Client: What is the target?

Consultant: A Flavobacteriaceae protein containing a sugar 3,4-ketoisomerase QdtA cupin domain. The site spans beta strands and neighbouring loops, mixing hydrophobic and charged side chains.

Client: The target sequence is: MWENSNPKLIKGGIHQDHRGSISFVNDFSLGRIKRFYTLSHPNTSIVRAWQGHKKQTRCFHVTKGVFFVACVKIDDWENPSKSLQAETFILDSKEPSVLFVPKGYANGIKALQNDSILLSFSETAFDDKIEDDEFRYDSNLWVDWKSIN

The starting binder, a nanobody, is: QVQLVESGGGLVQAGGSLRLSCAASGRTSSIKFMGWFRQAPGKEREIVGAIHSLVKYPYYADSVRGRVTISRDYAQNTVYLQMNSLKPEDTAVYYCAAATSYQSLGLLKPEDLDYWGQGTQVTVSS

Predicted structure:
């Protein structure tokens, strides 16, 4: 799991009864997770791209709505090629999953439904965020976000 | 039940172009993901490219990237594979495939697909 060289969708399931539902992703280990946060996109026009980590992994889980997630393996952290192909994923709260993003990738996200909510999991504690491992690139580098609806 | 039918295969000269079609019928609303695979003689079936039903951002294998385009006609439930600059090494049976669950595009294996077409032969002569 943590040794994967490519982004991977770890599938889960839902149990539903008269009280509601329990969504689960039993194959996702929390053993290395130190921190998480939630983000909310009220509409489908909002794009967050690109954020990369040279030394860190990221995991994403959608609890409400649907997100499109694109992951790009960075070839040159100072001046990445503009021709890199994104690996793309649909994170749909009705089909629970965790997207594991290995180190060496940059990611971008866009909601496909209004009021979508995503959890982001990190191996790095809050204090460790001061380390120089946050890379940002122009959102229009690799994906034409206007074509993602 | 989903049925997939490929068409458009044939014999083509190296450097030429060919357009494959995959018509889907049955419970097509359950399809989350469609793709193209190929199998050359004596080799394992390999991905050519794939596309999520919800978005227009195809994935392509490195061996064909820049030479192929995947597109969809949602009204006709048809997926196309446009192949250009064909090489003799592109000779294979080409299969359309679909899944009813979301998939990891970069790790897609034949076992991850729920439905397969019968295949269409593409032969590229030198």
């Amino acid at each position: 799991m943590w040794e994967n060289s490519n982004p991977k969708l770890i599938k889960g399931g839902i149990h539903q009864d008269h009280r509601g539902s329990i969504s689960f992703v039993n194959d996702f280990s929390l053993g290395r997770i130190k921190r998480f946060y939630t983000l909310s996109h009220p509409n489908t026009s909002i794009v967050r791209a690109w954020q990369g980590h040279k030394k860190q992994t990221r995991c994403f889980h959608v609890t409400k709505g649907v997100f499109f997630v694109a992951c790009v393996k960075i070839d040159d952290w100072e001046n990445p090629s503009k021709s890199l192909q994104a690996e793309t994923f649909i994170l749909d709260s009705k089909e629970p999953s965790v997207l594991f993003v290995p180190k060496g990738y940059a990611n971008g996200i866009k909601a496909l439904q209004n009021d979508s909510i995503l959890l982001s999991f990190s191996e790095t504690a809050f204090d460790d965020k001061i380390e120089d491992d946050e890379f940002r690139y122009d959102s229009n580098l690799w994906v034409d976000w206007k074509s993602i609806n | 039940q989903v049925q997939l039918v490929e068409s458009g295969g044939g014999l083509v000269q190296a450097g030429g172009s060919l357009r494959l079609s995959c018509a889907a019928s049955g419970r097509t609303s359950s399809i989350k993901f469609m793709g193209w695979f190929r199998q050359a003689p004596g080799k394992e079936r390999e991905i050519v490219g794939a596309i999520h039903s919800l978005v227009k951002y195809p994935y392509y294998a490195d061996s064909v990237r820049g030479r192929v385009t995947i597109s969809r006609d949602y009204a006709q439930n048809t997926v196309y594979l446009q192949m250009n600059s064909l090489k003799p090494e592109d000779t294979a049976v080409y299969y359309c495939a679909a899944a009813t669950s979301y998939q990891s595009l970069g790790l897609l294996k034949p076992e991850d697909l729920d439905y397969w077409g019968q295949g269409t032969q593409v032969t590229v002569s030198s």

How does it sit?

Consultant: All structures and binding outcomes here are computed, not measured. Numbering runs sequentially along each chain, without an antibody scheme. The binder's CDR2 loop covers the target's Phe68, Thr88 and Ile90, while CDR3 reaches its Lys11, Asp92 and Glu95. Each candidate carries substitutions in the parent, the best binder so far.

Client: If Tyr57→Arg + Ser101→Asp + Leu105→Asn were the only differences from the parent, would binding remain the same?

Consultant: No, it is predicted to fall sharply, with no reliable binding arrangement. Tyr57 in CDR2 rests against the target's Phe68, Ala86, Thr88, Val143 and Ile148, a largely hydrophobic patch that probably disfavors a charge. In CDR3, Ser101 hydrogen-bonds to the target's Lys11 and Leu105 is peripheral. No single substitution can be blamed.

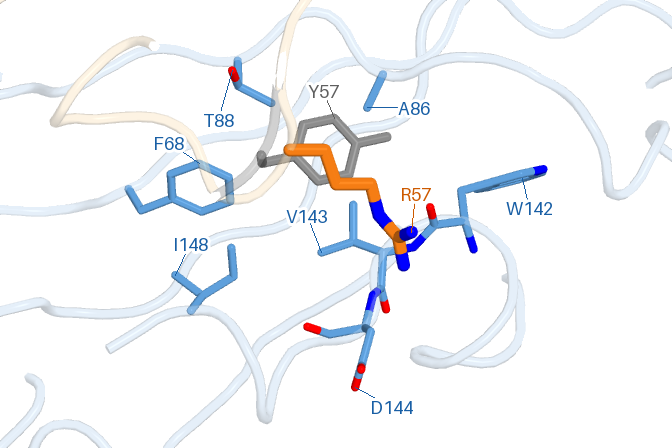
Tyr57→Arg overlaid on the parent's pose near target Phe68, Val143 and Ile148, with the old side chain gray, the new orange and target residues blue. Here and below, any dashes link polar atoms that lie close in one sampled model; the text follows the consensus of the predictions, so the two can differ.

Client: Consider Lys32→Gly + Phe33→Ile + Lys109→Arg. Does it raise, lower, or preserve binding?

Consultant: It greatly lowers predicted binding, and the complex becomes uncertain. Glycine cannot make the salt bridge from Lys32 in CDR1 to the target's Glu95. The other positions make no consistent contact, though Phe33 could support the loops internally.

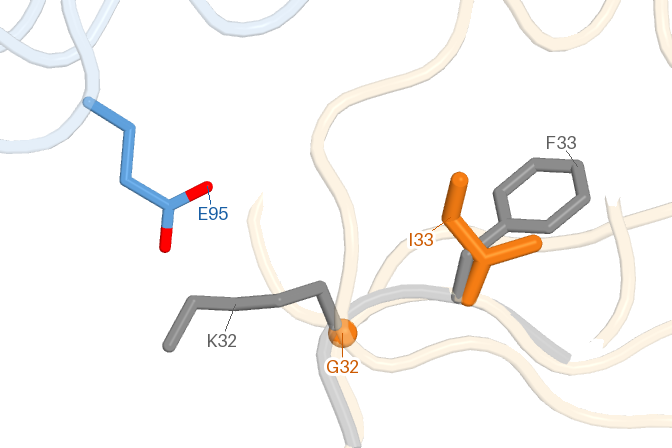
Lys32→Gly + Phe33→Ile overlaid on the parent's pose, with target Glu95.

Client: Would you classify Lys56→Arg as affinity-enhancing, affinity-reducing, or neutral?

Consultant: Neutral, by prediction. Both side chains at this CDR2 position are positive and only graze the target's Ser147. The parent stays.

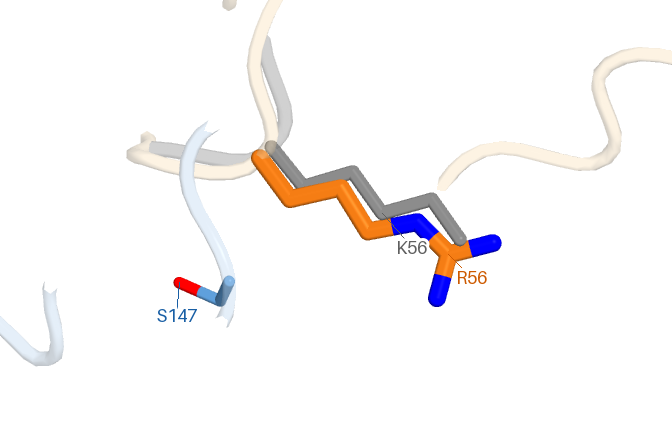
Lys56→Arg beside target Ser147.

Client: If Tyr57→Met were the only difference, would binding hold?

Consultant: No, the predicted loss is large, and no dependable pose remains. Methionine is hydrophobic but flexible, so the patch around the target's Phe68 seems to need a broad, rigid ring.

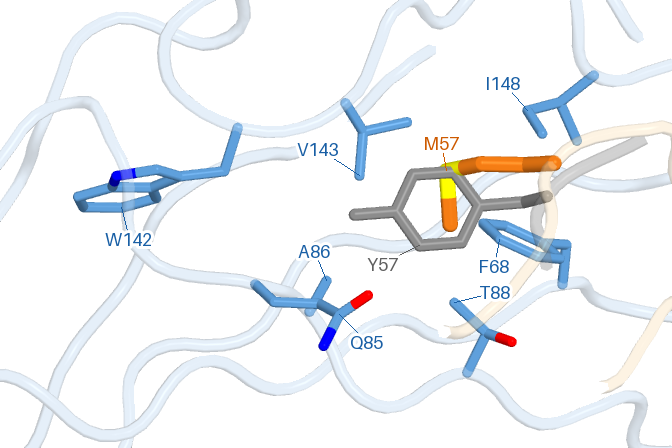
Tyr57→Met near target Phe68, Val143 and Ile148.

Client: Consider Pro58→Leu + Gly106→Asn + Leu107→Met. What happens to binding?

Consultant: It is predicted to drop steeply, without a settled pose. In the parent, Pro58 and Gly106 only brush the target's Gln85 and Glu87, respectively, while Leu107 lies against its Asn6 and Lys8. Replacing proline and glycine may reshape CDR2 and CDR3, but the effects cannot be separated.

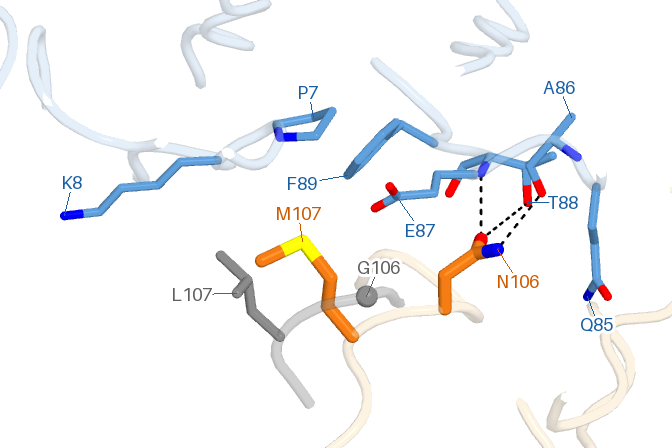
Gly106→Asn + Leu107→Met near target Pro7, Lys8 and Glu87.

Client: How would you classify His52→Trp?

Consultant: Strongly affinity-enhancing in the predictions, so it becomes the parent. Like histidine, this CDR2 tryptophan hydrogen-bonds to the target's Thr88 and lies across Thr88, Phe89 and Ile90. A bond to Thr88's backbone goes, as does binder Leu107's contact with target Lys8. The larger ring probably compensates by burying more of the strand.

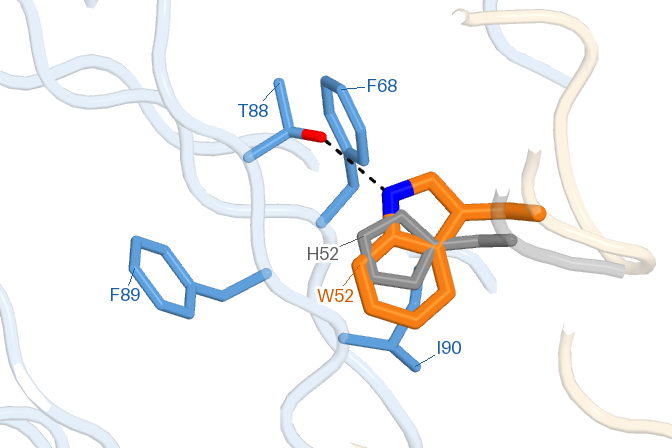
His52→Trp beside target Thr88, Phe89 and Ile90.

Client: If Trp52→Tyr were the only difference, would binding remain the same?

Consultant: Yes, it is expected to stay about level. Tyrosine covers the same target residues and bonds to Thr88's backbone, although binder Tyr102 loses its hydrogen bond to target Asp92. Either large ring seems to serve, and Trp52 stays.

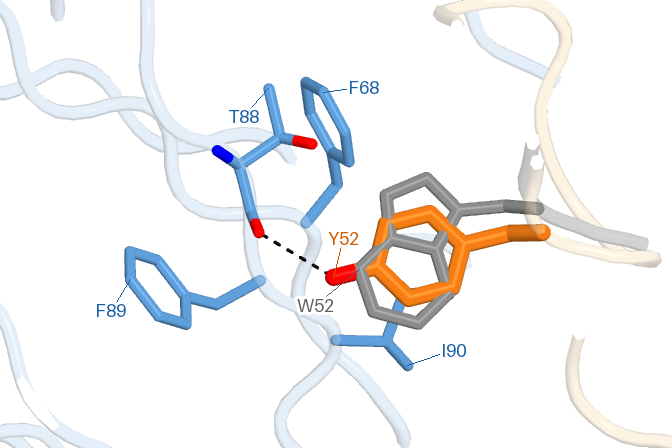
Trp52→Tyr beside target Thr88, Phe89 and Ile90.

Client: Consider Leu107→Arg. Does it raise, lower, or preserve binding?

Consultant: It raises predicted binding and is carried forward. Leucine only skims the target's Asn6 and Pro7, whereas arginine hydrogen-bonds to Asn6 and forms a salt bridge with Glu87. That polar pairing likely outweighs the contacts lost from binder Tyr57 to target Ile148 and from binder Ser104 to target Leu9.

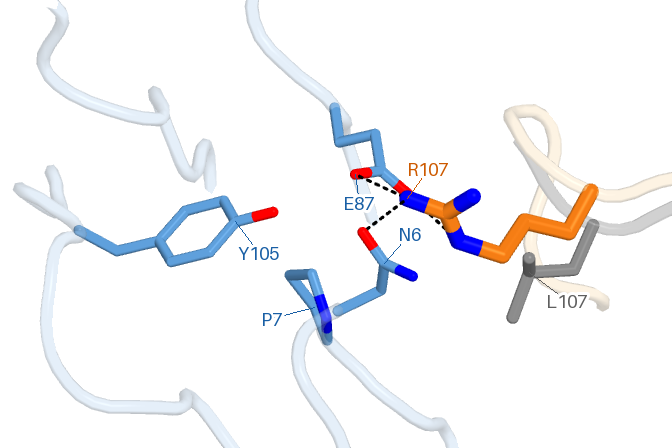
Leu107→Arg with target Asn6, Pro7 and Glu87.

Client: How would you classify Trp52→Leu + Val55→Trp + Thr100→Met?

Consultant: Severely affinity-reducing, by prediction, with no trustworthy placement. Leucine gives up the ring and hydrogen bond at the target's Thr88. Val55 nestles against the target's Phe68, Leu112 and Ile148, where tryptophan may be too bulky. Thr100 is marginal to the interface, and the blame remains unassigned.

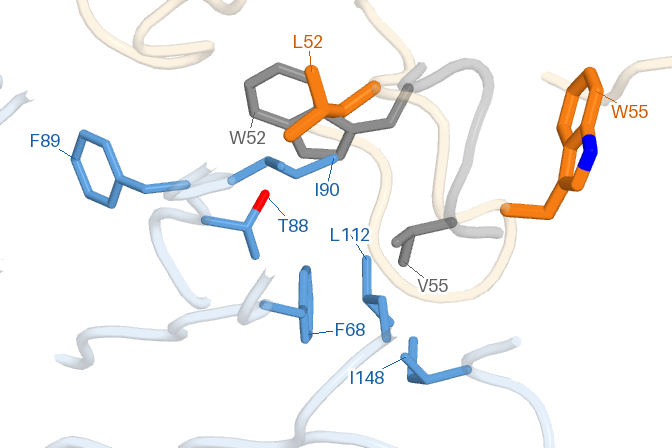
Trp52→Leu + Val55→Trp overlaid on the parent's pose, near target Phe68, Thr88 and Leu112.

Client: If Gln103→Tyr were the only difference, would binding change?

Consultant: Hardly, according to the predictions. This CDR3 glutamine hydrogen-bonds to the target's Lys11, while tyrosine just grazes Leu9 and Lys11. The salt bridge from binder Lys32 to target Glu95 also disappears, so neither link looks essential. Gln103 stays.

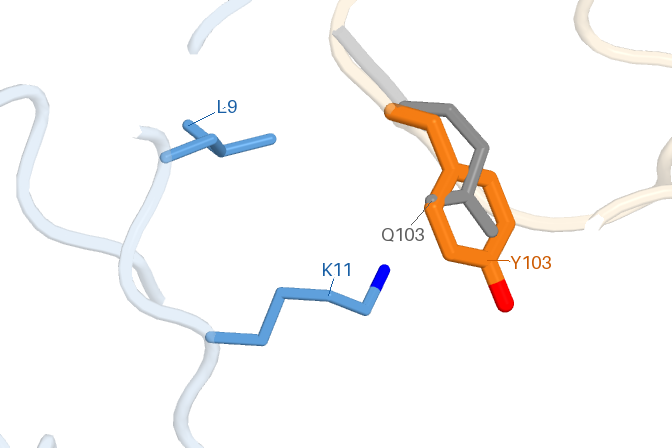
Gln103→Tyr near target Leu9 and Lys11.

Client: Consider Trp52→Tyr again, now alongside Arg107. What does it do?

Consultant: It roughly preserves predicted binding. Tyrosine covers the same strand and bonds to the backbone of the target's Thr88 and Phe89. Binder Tyr57 regains target Ile148, while binder Tyr102 loses its bond to target Asp92. With no net benefit, tryptophan remains.

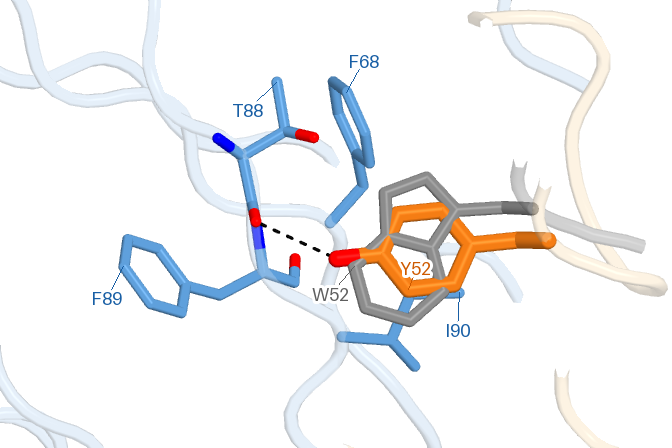
Trp52→Tyr with target Thr88, Phe89 and Ile90.

Client: How would you classify Ser104→Gly?

Consultant: Strongly affinity-reducing in the predictions. Serine leans on the target's Phe89, and glycine makes no lasting contact. Binder Leu54 also leaves target Leu112, and binder Tyr57 loses a hydrogen bond to target Ala86's backbone. A looser CDR3 may be unsettling the wider interface.

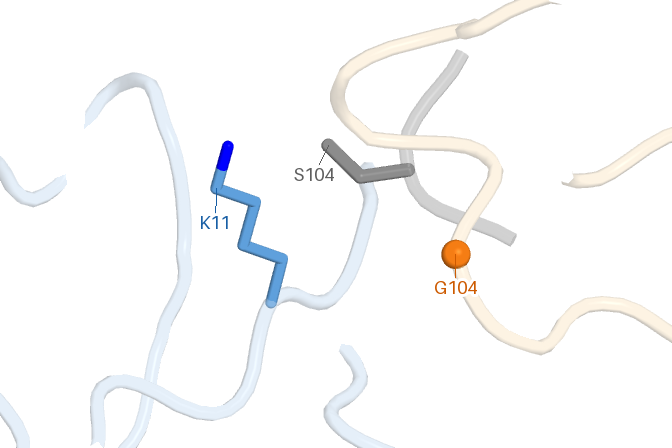
Ser104→Gly near target Lys11, with the parent overlaid on the candidate's pose.

Client: If Trp52→His + Ser104→Asn + Arg107→Leu were the only differences, would binding remain the same?

Consultant: No, it is predicted to fall a long way, with no credible pose. The reversions surrender the large ring over the target's Thr88 and the salt bridge to its Glu87. This candidate is also simply the starting binder with Asn104, which suggests asparagine fits poorly in serine's place.

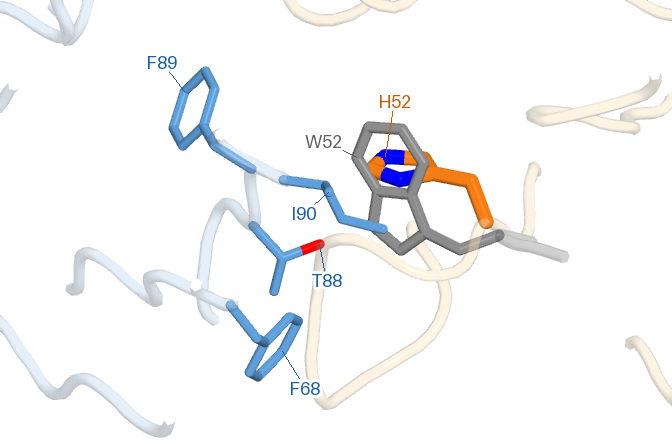
Trp52→His overlaid on the parent's pose, near target Thr88, Phe89 and Ile90.

Client: Consider Gly106→Pro. Does it raise, lower, or preserve binding?

Consultant: It lowers predicted binding drastically and leaves the docking uncertain. Glycine's faint contact with the target's Glu87 cannot explain that. Proline restricts the backbone and removes its amide hydrogen, which may distort CDR3.

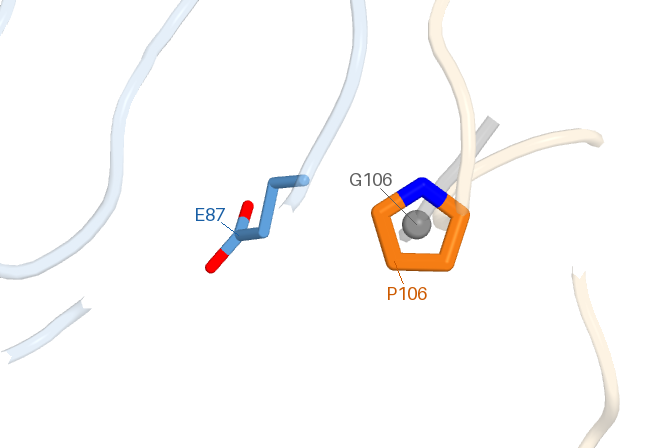
Gly106→Pro beside target Glu87.

Client: How would you classify Trp52→Asp + Leu105→Glu + Arg107→Gly?

Consultant: Heavily affinity-reducing, by prediction, with no well-defined complex. The candidate removes both the ring over the target's strand and the salt bridge to its Glu87. It also adds negative charges near that glutamate, including at the lightly engaged position 105. Any of these could contribute.

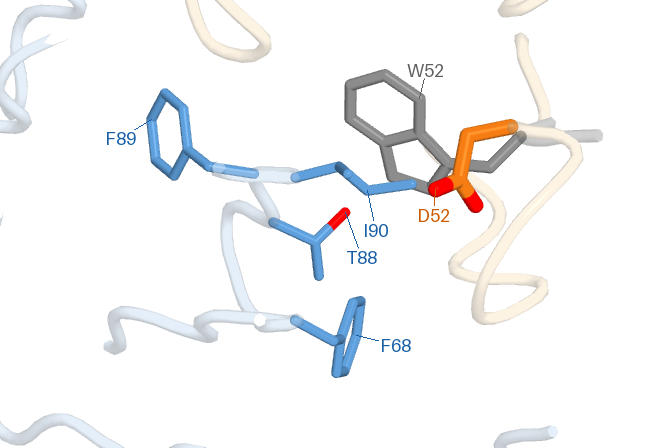
Trp52→Asp overlaid on the parent's pose, near target Thr88, Phe89 and Ile90.

Client: If Tyr59→Arg were the only difference, would binding hold?

Consultant: No, a large decrease is predicted. This CDR2 tyrosine rests against the target's Gln85. Arginine keeps that contact and adds hydrogen bonds to the backbone of Gln85 and Ala86, so the contacts don't explain the loss. Extra hydrogen bonds are no guarantee of improvement.

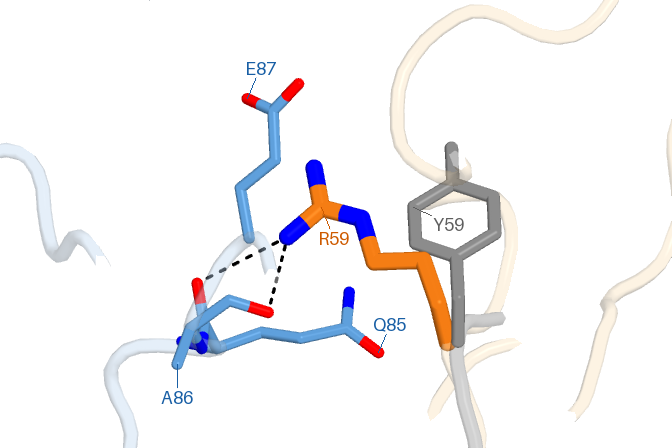
Tyr59→Arg near target Gln85, Ala86 and Glu87.

Client: Consider Met34→Val + Tyr57→Phe + Gly106→Arg. What happens to binding?

Consultant: Predicted binding rises, and this becomes the parent. Phe57 gives up tyrosine's hydrogen bond to the target's Ala86 but keeps a ring on the hydrophobic patch and reaches Ile148. Arg106 forms a salt bridge with the target's Glu87 and bonds to Gln85's backbone. Position 34 in CDR1 makes no regular contact either way.

Elsewhere, binder Arg65 and Arg107 gain hydrogen bonds to target Gln85 and Pro7, respectively, while binder Tyr59 and Tyr60 release Gln85 and Lys32 loses its salt bridge. The credit belongs to the combination.

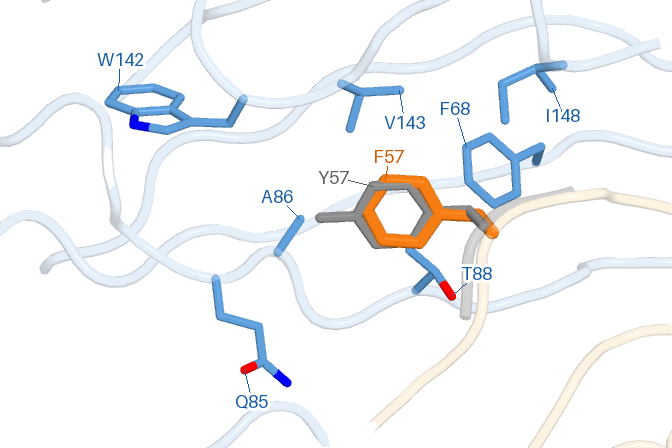
Tyr57→Phe near target Phe68, Ala86, Val143 and Ile148.

Client: How would you classify Tyr102→Gln?

Consultant: Strongly affinity-reducing in the predictions. This CDR3 tyrosine lies across the target's Ile90, Asp92 and Glu95, hydrogen-bonding to Asp92 and, through its backbone, to Lys11 and Glu95. Glutamine retains only the Lys11 and Ile90 contacts. Binder Arg106 also loses its salt bridge, and renewed contacts from binder Lys32, Tyr59 and Tyr60 do not compensate. The tyrosine probably anchors the loop.

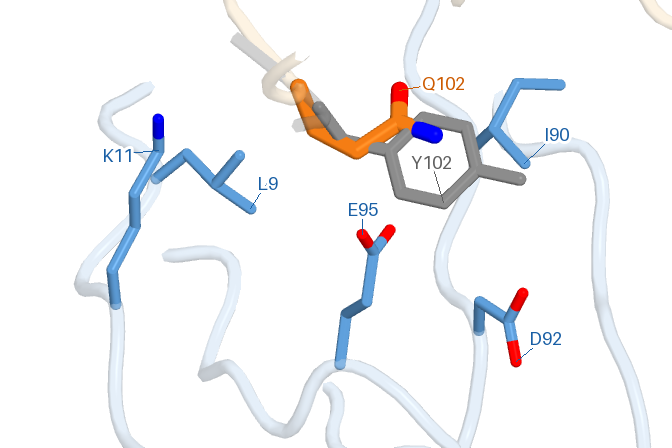
Tyr102→Gln near target Lys11, Ile90, Asp92 and Glu95.

Client: Which design is best overall?

Consultant: The one carrying Met34→Val + His52→Trp + Tyr57→Phe + Gly106→Arg + Leu107→Arg. It is predicted to bind far better than the start, with a confidently modelled interface.

Its sequence is: QVQLVESGGGLVQAGGSLRLSCAASGRTSSIKFVGWFRQAPGKEREIVGAIWSLVKFPYYADSVRGRVTISRDYAQNTVYLQMNSLKPEDTAVYYCAAATSYQSLRRLKPEDLDYWGQGTQVTVSS

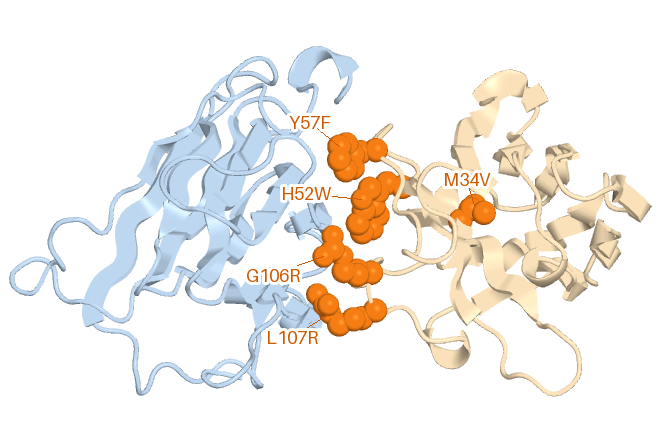
The whole final complex, with the target pale blue, the binder pale orange and side chains that differ from the start as orange spheres.

Client: What does this target want from a binder?

Consultant: The predictions favor an aromatic core with positive charge beside it. Binder position 52 suits tryptophan or tyrosine across the target's Thr88, Phe89 and Ile90. Position 57 suits phenylalanine or tyrosine against the target's Phe68, Val143 and Ile148, with binder Leu54 and Val55 extending that hydrophobic cover to target Leu112.

In CDR3, they favor Tyr102 spanning the target's Ile90, Asp92 and Glu95, serine at 104, and arginine at 107 to pair with target Glu87. Arginine at 106 joins that pairing, though its benefit appears only in combination. Positions 56 and 103 tolerate the substitutions tried.

The predictions disfavor replacing the rings at 57, 59 or 102 with flexible side chains, glycine at 104, and proline at 106. Small or acidic residues at 52 also look risky, though that evidence comes only from combined substitutions.